The target is the SAM-dependent methyltransferase related to tRNA (uracil-5-)-methyltransferase from Lactobacillales.

Target sequence, possibly a single domain: MDISGDEDLIDAYCGVGTIGFAFAKKVKSVRGMDIIPEAIEDAKANAKRMGLSNTHYEAGKAEEIIPKWYQEGYRADALVVDPPRTGLDEKLLKTILDYKPAKMVYVSCNVSTLARDLVELSKAYKVEYIQSVDMFPHTARTEAVVKLSKK

Starting minibinder sequence: GLQIIVIAYYDKEEGEYKAVIAEYDEDDTDNAIIYEVPYEDYEKIKKYKEKYGTIYYVDPIEN

Backbone model:
């Protein structure tokens, strides 16, 4: 757990915000985005219900929103992704490699697609560690959390 | 140059240790070869880590 209280975090394709909420009290701010507007409205409602004041959510594509936030002066210290079994979206991966947040946390449910994505991410990032976690105790799947830092 | 990524882990569904191996050229990542091997082969791969680049581990939790 290398997130400090001084860090700004992006939760990419955040859905209803679950991952970002786990970090929200430990970081300076969380911004989330997802292409599904209804998920974003749920994320906003959930953040309000939890009493969080350091969150911001937008509906849209990561490859459009991340550059916009950088131009507005919001530079993520950390980017969190939790991709499906098929791995990182190709356009998100390209955006990551273009904008290079200082740190990444990759939550993986599929070690094979994780390995594929790490091949691409190794162009700009080094893996600090990989750690098994039981984030969803009702599932039988292996889950890994990967910490990456920019080279 | 040639690189290798090895992720060793415990597969909860099959109840066994495994490793996923990605072999690739830093200059041609589109042609990476990714495959899975039994854990026994993982011990051999540990011996090559400095020769073949980066090897990553997800160690089982020791109890």
């Amino acid at each position: 757990m290398d997130i400090s209280g001084d860090e700004d975090l992006i939760d990419a394709y955040c859905g209803v915000g679950t991952i970002g909420f786990a970090f929200a009290k430990k970081v300076k701010s969380v911004r989330g985005m997802d292409i599904i507007p209804e998920a974003i409205e749920d994320a906003k409602a959930n953040a309000k219900r939890m009493g969080l004041s350091n969150t911001h959510y937008e509906a849209g594509k990561a490859e459009e929103i991340i550059p916009k936030w950088y131009q507005e002066g919001y530079r993520a210290d950390a980017l969190v992704v939790d991709p499906p079994r098929t791995g990182l979206d190709e356009k998100l991966l390209k955006t990551i490699l273009d904008y290079k947040p200082a740190k990444m946390v990759y939550v993986s449910c599929n070690v094979s697609t994780l390995a594929r994505d790490l091949v691409e991410l190794s162009k700009a990032y080094k893996v600090e560690y990989i750690q098994s976690v039981d984030m969803f105790p009702h599932t039988a799947r292996t889950e890994a959390v990967v910490k990456l830092s920019k080279k | 140059g040639l690189q290798i990524i090895v992720i060793a882990y415990y597969d909860k569904e099959e109840g066994e240790y495994k490793a996923v191996i990605a072999e690739y050229d830093e200059d041609d990542t589109d042609n990476a070869i990714i495959y899975e091997v039994p854990y026994e082969d993982y011990e051999k791969i540990k011996k090559y880590k400095e020769k073949y680049g980066t090897i990553y581990y997800v160690d089982p939790i020791e109890n």

Every structure and effect described here is a computed prediction, and no binding has been measured.

The first variant carries D59E, and predicted binding is essentially unchanged. Asp59, in a binder loop, only grazes the target's Ser132. Glutamate keeps the negative charge and reaches one methylene farther, but its contact is just as marginal. The starting design remains the baseline, the best design so far.

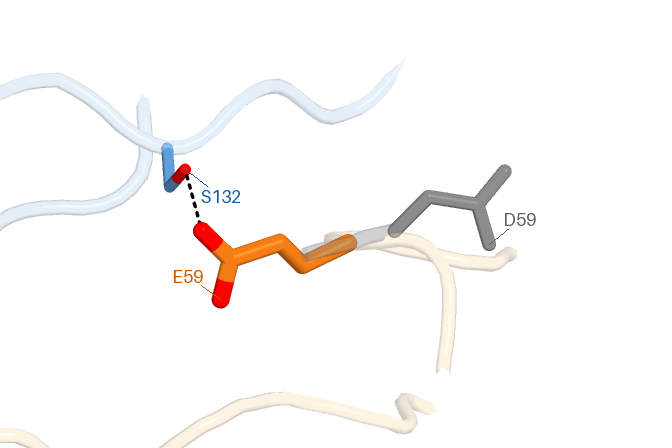
D59E beside target Ser132, with the old side chain in gray, the new one in orange and the target residue in blue. Here and below, any dashes link polar atoms that lie close in one sampled model; the text counts only contacts that most of the models share.

Pairing I5W with I34Q makes predicted binding far weaker. In the baseline, Ile5 on the binder's first strand rests against target Leu118 and Val119, while Ile34 on the third strand lies against target Arg116. The variant cannot be placed on the target with confidence. Tryptophan may be too bulky for the first site, and glutamine too polar for the second, but their effects cannot be separated.

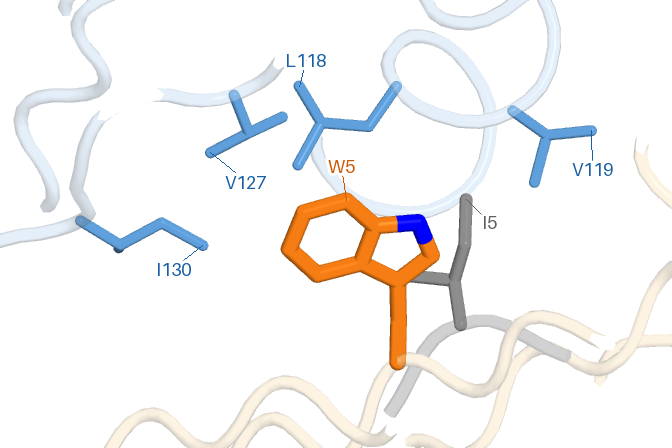
I5W with target Leu118, Val119, Val127 and Ile130.

K12I and V20N together reduce predicted binding. The binder's loop residue Lys12 lies against target Ala140 and has a backbone hydrogen bond to Thr142, and Val20 on its second strand covers target Val111 and Ser112. No reliable arrangement emerges for the variant. Asparagine would put a polar amide against a nonpolar valine, and beta-branched isoleucine might alter the shape of the loop.

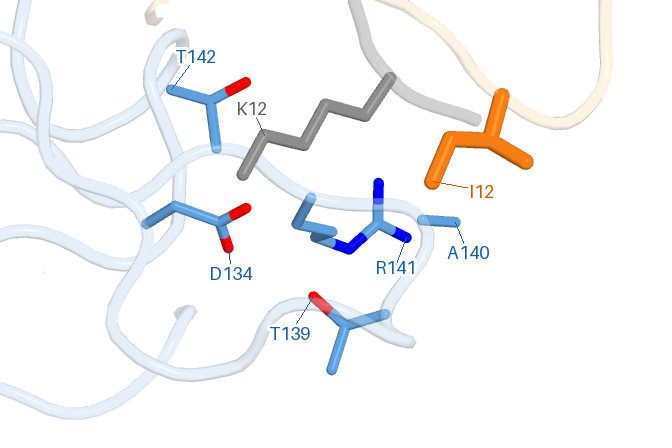
K12I with target Asp134, Thr139, Ala140, Arg141 and Thr142.

The variant with I7L and A22D is inferior by the score. Ile7, on the binder's first strand, sits among target Val111, Leu114, Ala115 and Ile130, while Ala22 on the second strand just reaches target Ala115 and Val119. The new complex is too uncertain for its contacts to be read. Leucine branches at a different carbon and may fit this hydrophobic patch less well, while aspartate may have to shed water without finding a polar partner.

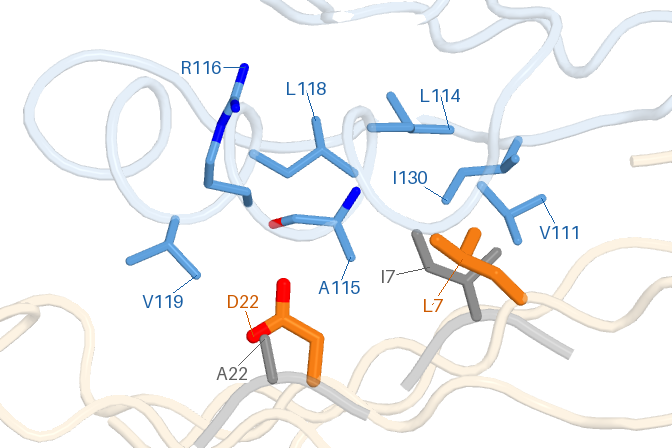
I7L and A22D with target residues including Val111, Leu114, Ala115, Val119 and Ile130.

When I7L is combined with D11M instead, the predicted effect is negative. Asp11, also on the binder's first strand, has only a glancing contact with target Thr142, and the variant has no dependable placement. The recurrence of I7L suggests that the patch around Ile7 is sensitive to shape, although the mutation is never tested alone.

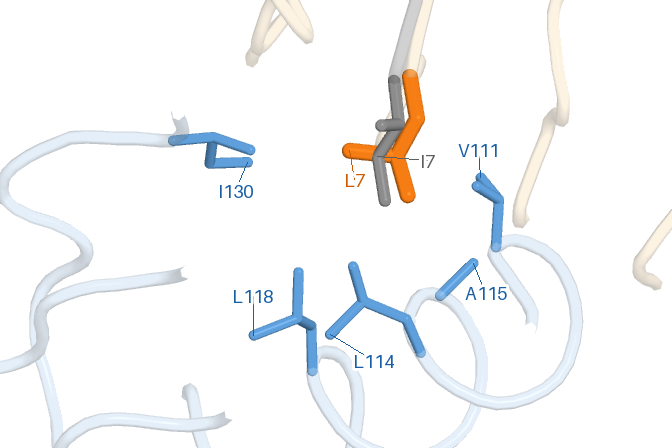
I7L with target Val111, Leu114, Ala115, Leu118 and Ile130.

K12M with A22E is predicted to diminish binding sharply. How this variant would sit on the target is unresolved. Methionine keeps a long side chain where Lys12 meets target Ala140, but gives up the charge. Glutamate, like aspartate before it, brings bulk and charge toward target Ala115 and Val119, a plausible liability on a nonpolar stretch of helix. None of the mutations so far is retained.

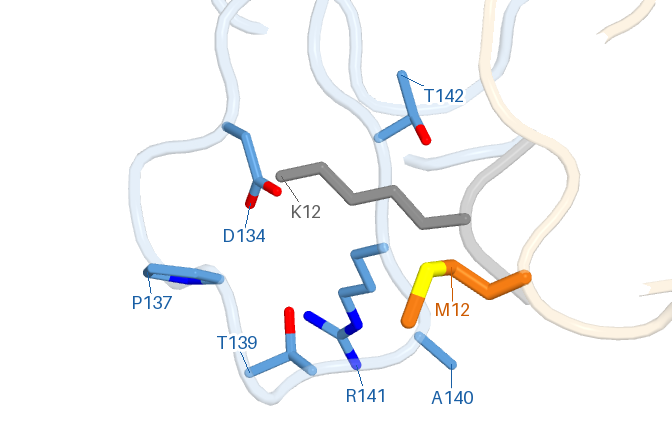
K12M with target Asp134, Pro137, Thr139, Ala140, Arg141 and Thr142.

With N63Q alone, predicted binding is improved. This is the binder's C-terminal residue, and neither asparagine nor the slightly longer glutamine makes a lasting contact with the target, so the contacts do not explain the gain. N63Q enters the baseline.

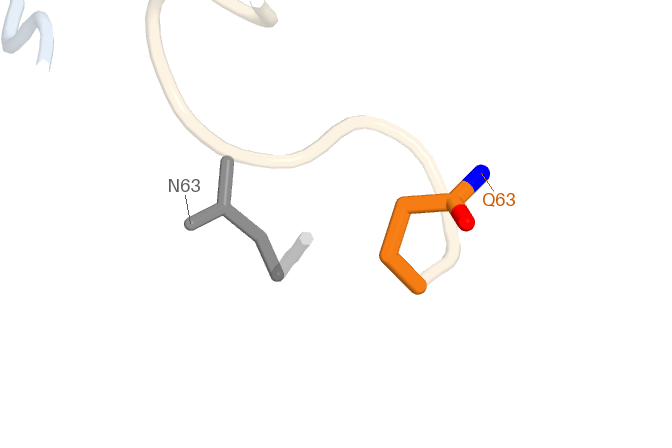
N63Q, with the old binder laid onto the new pose and no target residue close enough to be drawn.

I5V and Y56M give a variant that is far inferior by the score. In the baseline, Ile5 meets target Leu118 and Val119, and Tyr56 on the binder's fourth strand lies over target Val127 and Ile130. The prediction settles on no convincing complex. Valine is shorter than isoleucine and methionine lacks the broad ring of tyrosine, so either could leave hydrophobic surface poorly covered. Both are discarded.

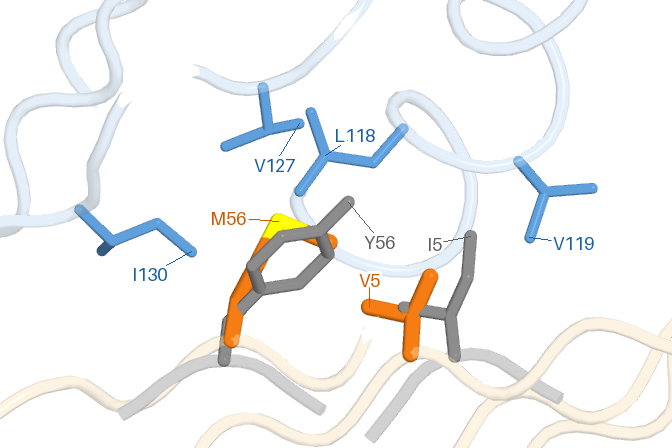
Y56M and I5V with target Leu118, Val119, Val127 and Ile130.

D30K and V58M together make predicted binding far stronger. Both lie in binder loops. Asp30 holds a negative charge close to target Glu120, and lysine removes this likely repulsion, though it only brushes the glutamate. Val58 contacts target Ile130, Ser132 and Ala144. The longer, more flexible methionine keeps these partners and also reaches Val111, while its backbone forms a hydrogen bond with that of Ser132.

Elsewhere, binder Ile34 takes over from Val20 in contacting target Ser112, and binder Tyr10 loses its backbone hydrogen bond to target Thr142. Charge relief and fuller packing are both reasonable sources of the gain, but neither mutation can be credited alone. Both join N63Q in the baseline.

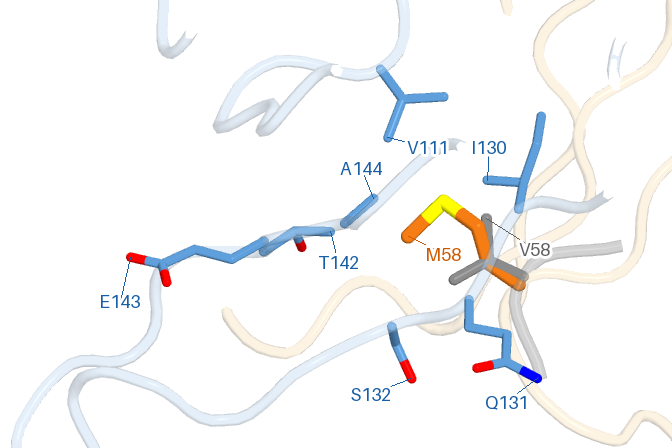
V58M with target Val111, Ile130, Gln131, Ser132, Thr142, Glu143 and Ala144.

The predicted effect of Y9L with A22F is strongly negative. Tyr9, on the binder's first strand, rests on target Val111 and Thr142 in the current baseline, and Ala22 remains in light contact with target Ala115 and Val119. The variant yields no trustworthy binding geometry. Leucine may fail to span the surface that tyrosine covers, and phenylalanine may crowd the target helix, since a light contact need not mean that there is room to spare. The baseline stands.

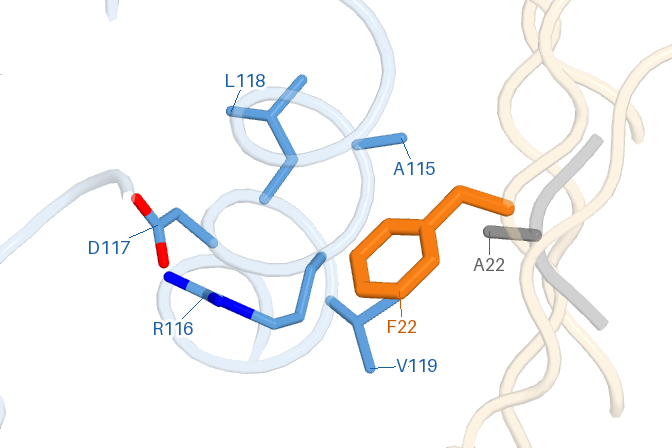
A22F, with the variant laid onto the earlier design's pose, beside target Ala115 through Val119.

A8V leaves predicted binding about the same. Although position 8 lies between the binder's Ile7 and Tyr9, neither alanine nor valine there keeps contact with the target. This fits the geometry of a strand, in which successive side chains point to opposite faces. The mutation is not kept.

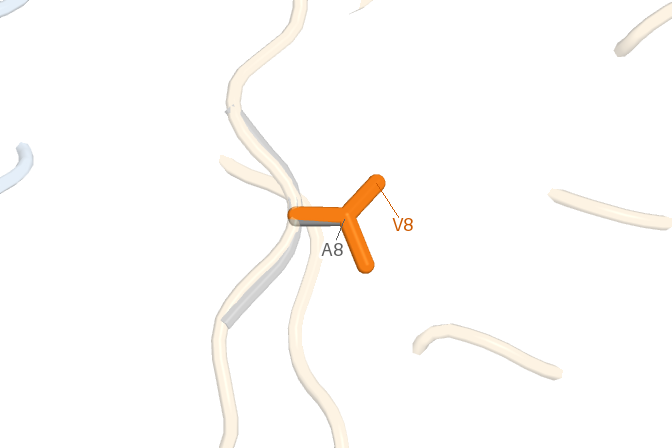
A8V, with no target residue near enough to be drawn.

For Y10F combined with I34S, predicted binding is greatly reduced. Position 10, on the binder's first strand, skims target Thr142 with or without its hydroxyl. At position 34, packing against target Ser112 and Arg116 gives way to a hydrogen bond to the backbone of Ser112.

The interface also shifts. Binder Glu13 gains a backbone hydrogen bond with target Ala140, and binder Val20 and Ala22 settle against target Ser112 and Ala115, respectively. Meanwhile, Met58 loses its contact with target Val111 and its backbone bond with Ser132. The new interactions apparently do not make up for those lost, and the pair is dropped.

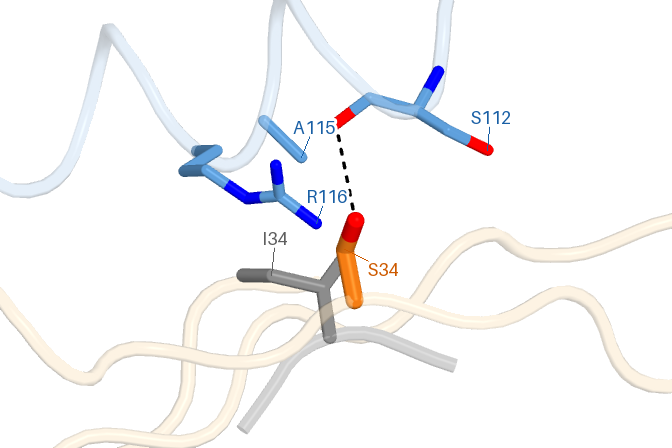
I34S with target Ser112, Ala115 and Arg116.

With D11T and Y57K, predicted binding is much weaker. Little changes locally: binder position 11 loses its faint contact with target Thr142, and position 57, on the fourth strand, still only grazes target Ile130. Farther away, binder Ile61 gains contact with target Thr142, but Met58 again loses target Val111 and its backbone bond with Ser132. The hydrogen bond that Asp59 makes to Ser132 in the baseline also disappears. The cost may therefore be indirect, through the seating of this binder loop. Neither mutation is adopted.

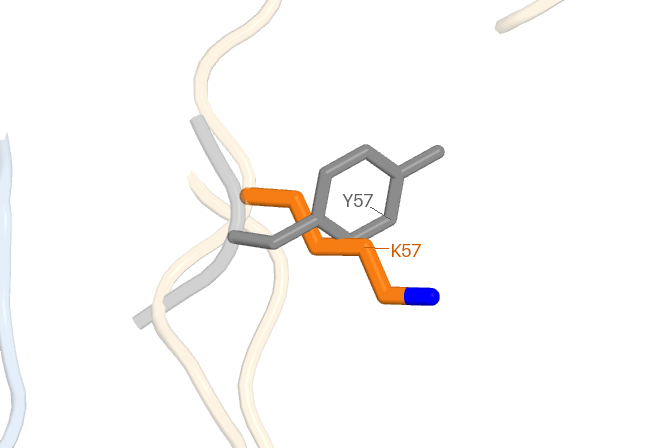
Y57K, with no target residue within drawing distance.

Y24F with D59A is markedly inferior by the score. On the binder's second strand, phenylalanine preserves the contact of Tyr24 with target Val119, whereas alanine at position 59 gives up the hydrogen bond to target Ser132. Binder Tyr10 regains its backbone bond to target Thr142, but Ile34 parts from target Ser112, and Met58 loses the same interactions as in the previous variant. Asp59 may help to hold its loop in place, though the missing tyrosine hydroxyl could also matter. The baseline is retained.

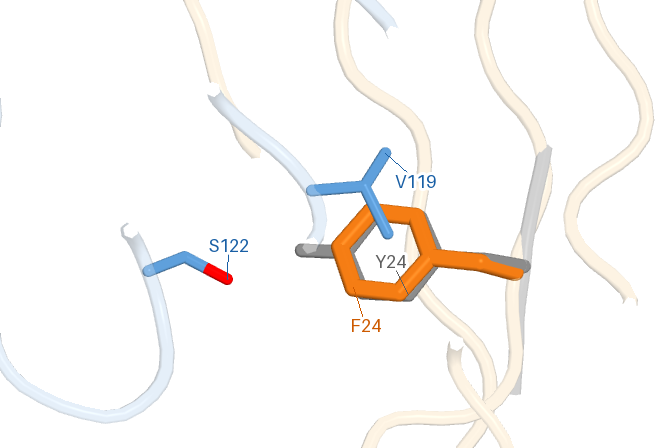
Y24F with target Val119 and Ser122.

Y24L and T29M are predicted to diminish binding greatly. Thr29, in a binder loop, nestles against target Val119 and Lys123 and forms hydrogen bonds to Glu120 and Lys123, while Tyr24 also leans on Val119. The variant's position on the target is uncertain. Methionine lacks the compact shape and hydroxyl that suit threonine to this boundary between nonpolar and charged surface, and leucine may replace the ring poorly. Neither is carried forward.

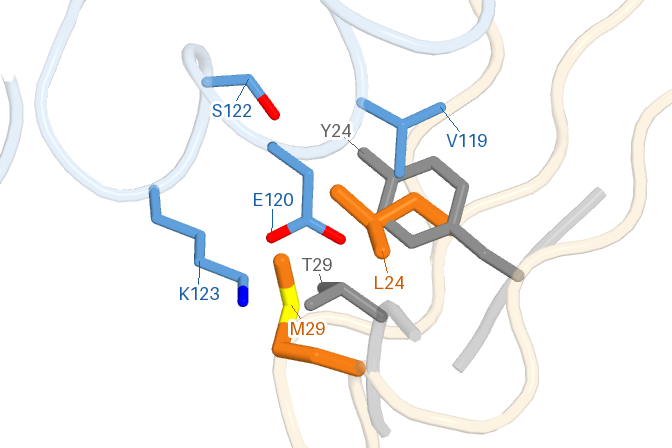
T29M and Y24L with target Val119, Glu120, Ser122 and Lys123.

Combining Y24F with I34T has a large negative predicted effect. Phe24 still meets target Val119, but Thr34 only skims target Ser112, Ala115 and Arg116, where isoleucine fits against Ser112 and Arg116. New contacts of binder Glu13 with target Ala140, and binder Val20 with target Ser112, evidently do not compensate. Lost packing at position 34 would agree with the glutamine and serine variants, yet Y24F also appears in an earlier setback, so the cause remains open. The pair is set aside.

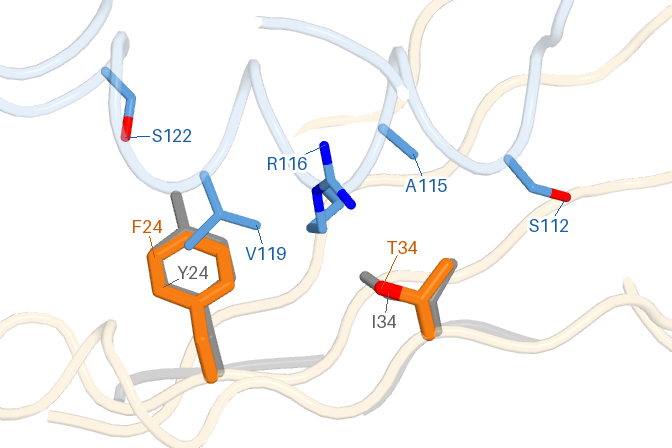
I34T and Y24F with target Ser112, Ala115, Arg116, Val119 and Ser122.

E13V together with G53A is predicted to boost binding. The binder's loop residue Glu13 lightly touches target Ala140, whereas valine has no persistent contact. Position 53, on the fourth strand, has none before or after. The contacts offer no explanation, although replacing a flexible glycine could steady the binder's own fold. Both mutations are kept.

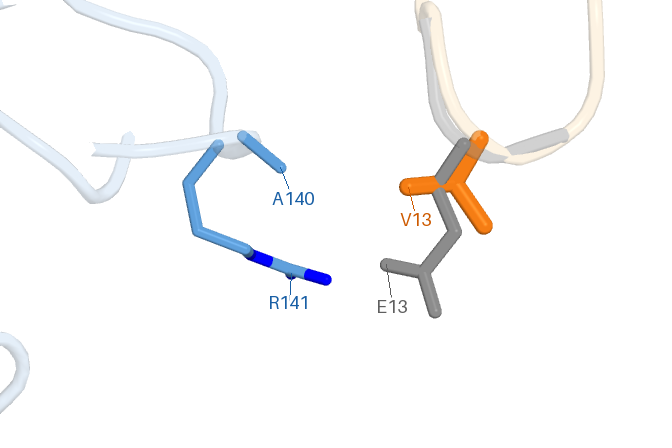
E13V with target Ala140 and Arg141.

The best design overall carries E13V, D30K, G53A, V58M and N63Q. Its predicted binding is far stronger than that of the starting design, and its interface is modelled with confidence.

Final sequence: GLQIIVIAYYDKVEGEYKAVIAEYDEDDTKNAIIYEVPYEDYEKIKKYKEKYATIYYMDPIEQ

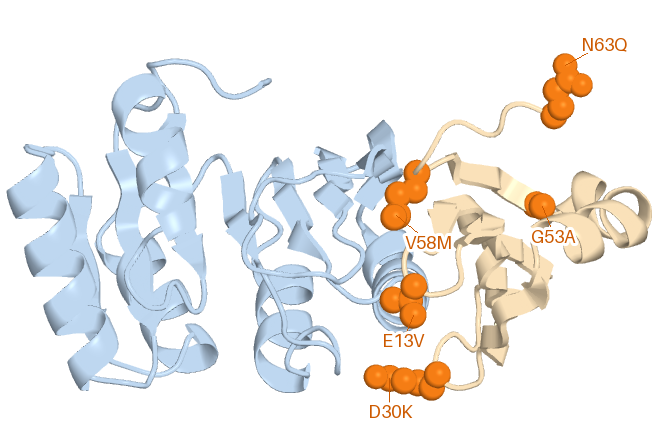
The whole final complex, with the target in pale blue, the binder in pale orange and the side chains that differ from the start as orange spheres.

Against this target, the predictions favor a binder that fits nonpolar side chains closely to the helical surface from Val111 to Val119 and the neighboring strand bearing Val127 and Ile130. On the binder, Ile5, Ile7, Val20, Ala32 and Ile34 supply aliphatic packing, and Tyr9, Tyr24 and Tyr56 supply broad rings. Around target Ser132, the favored arrangement is a long, flexible methionine at position 58 that also reaches Val111, followed by a hydrogen-bonding aspartate at 59. Near target Glu120 and Lys123, it is a small hydroxyl-bearing threonine at position 29, with lysine rather than aspartate at 30.

The predictions argue against charge or bulk at binder position 22, polar replacements at 20 and 34, changes of size or branching at 5 and 7, replacement of the interface tyrosines or Thr29, and changes that loosen Met58 and Asp59. These cautions all come from paired mutations, so they are best supported where different variants point the same way, as at positions 22, 24 and 34.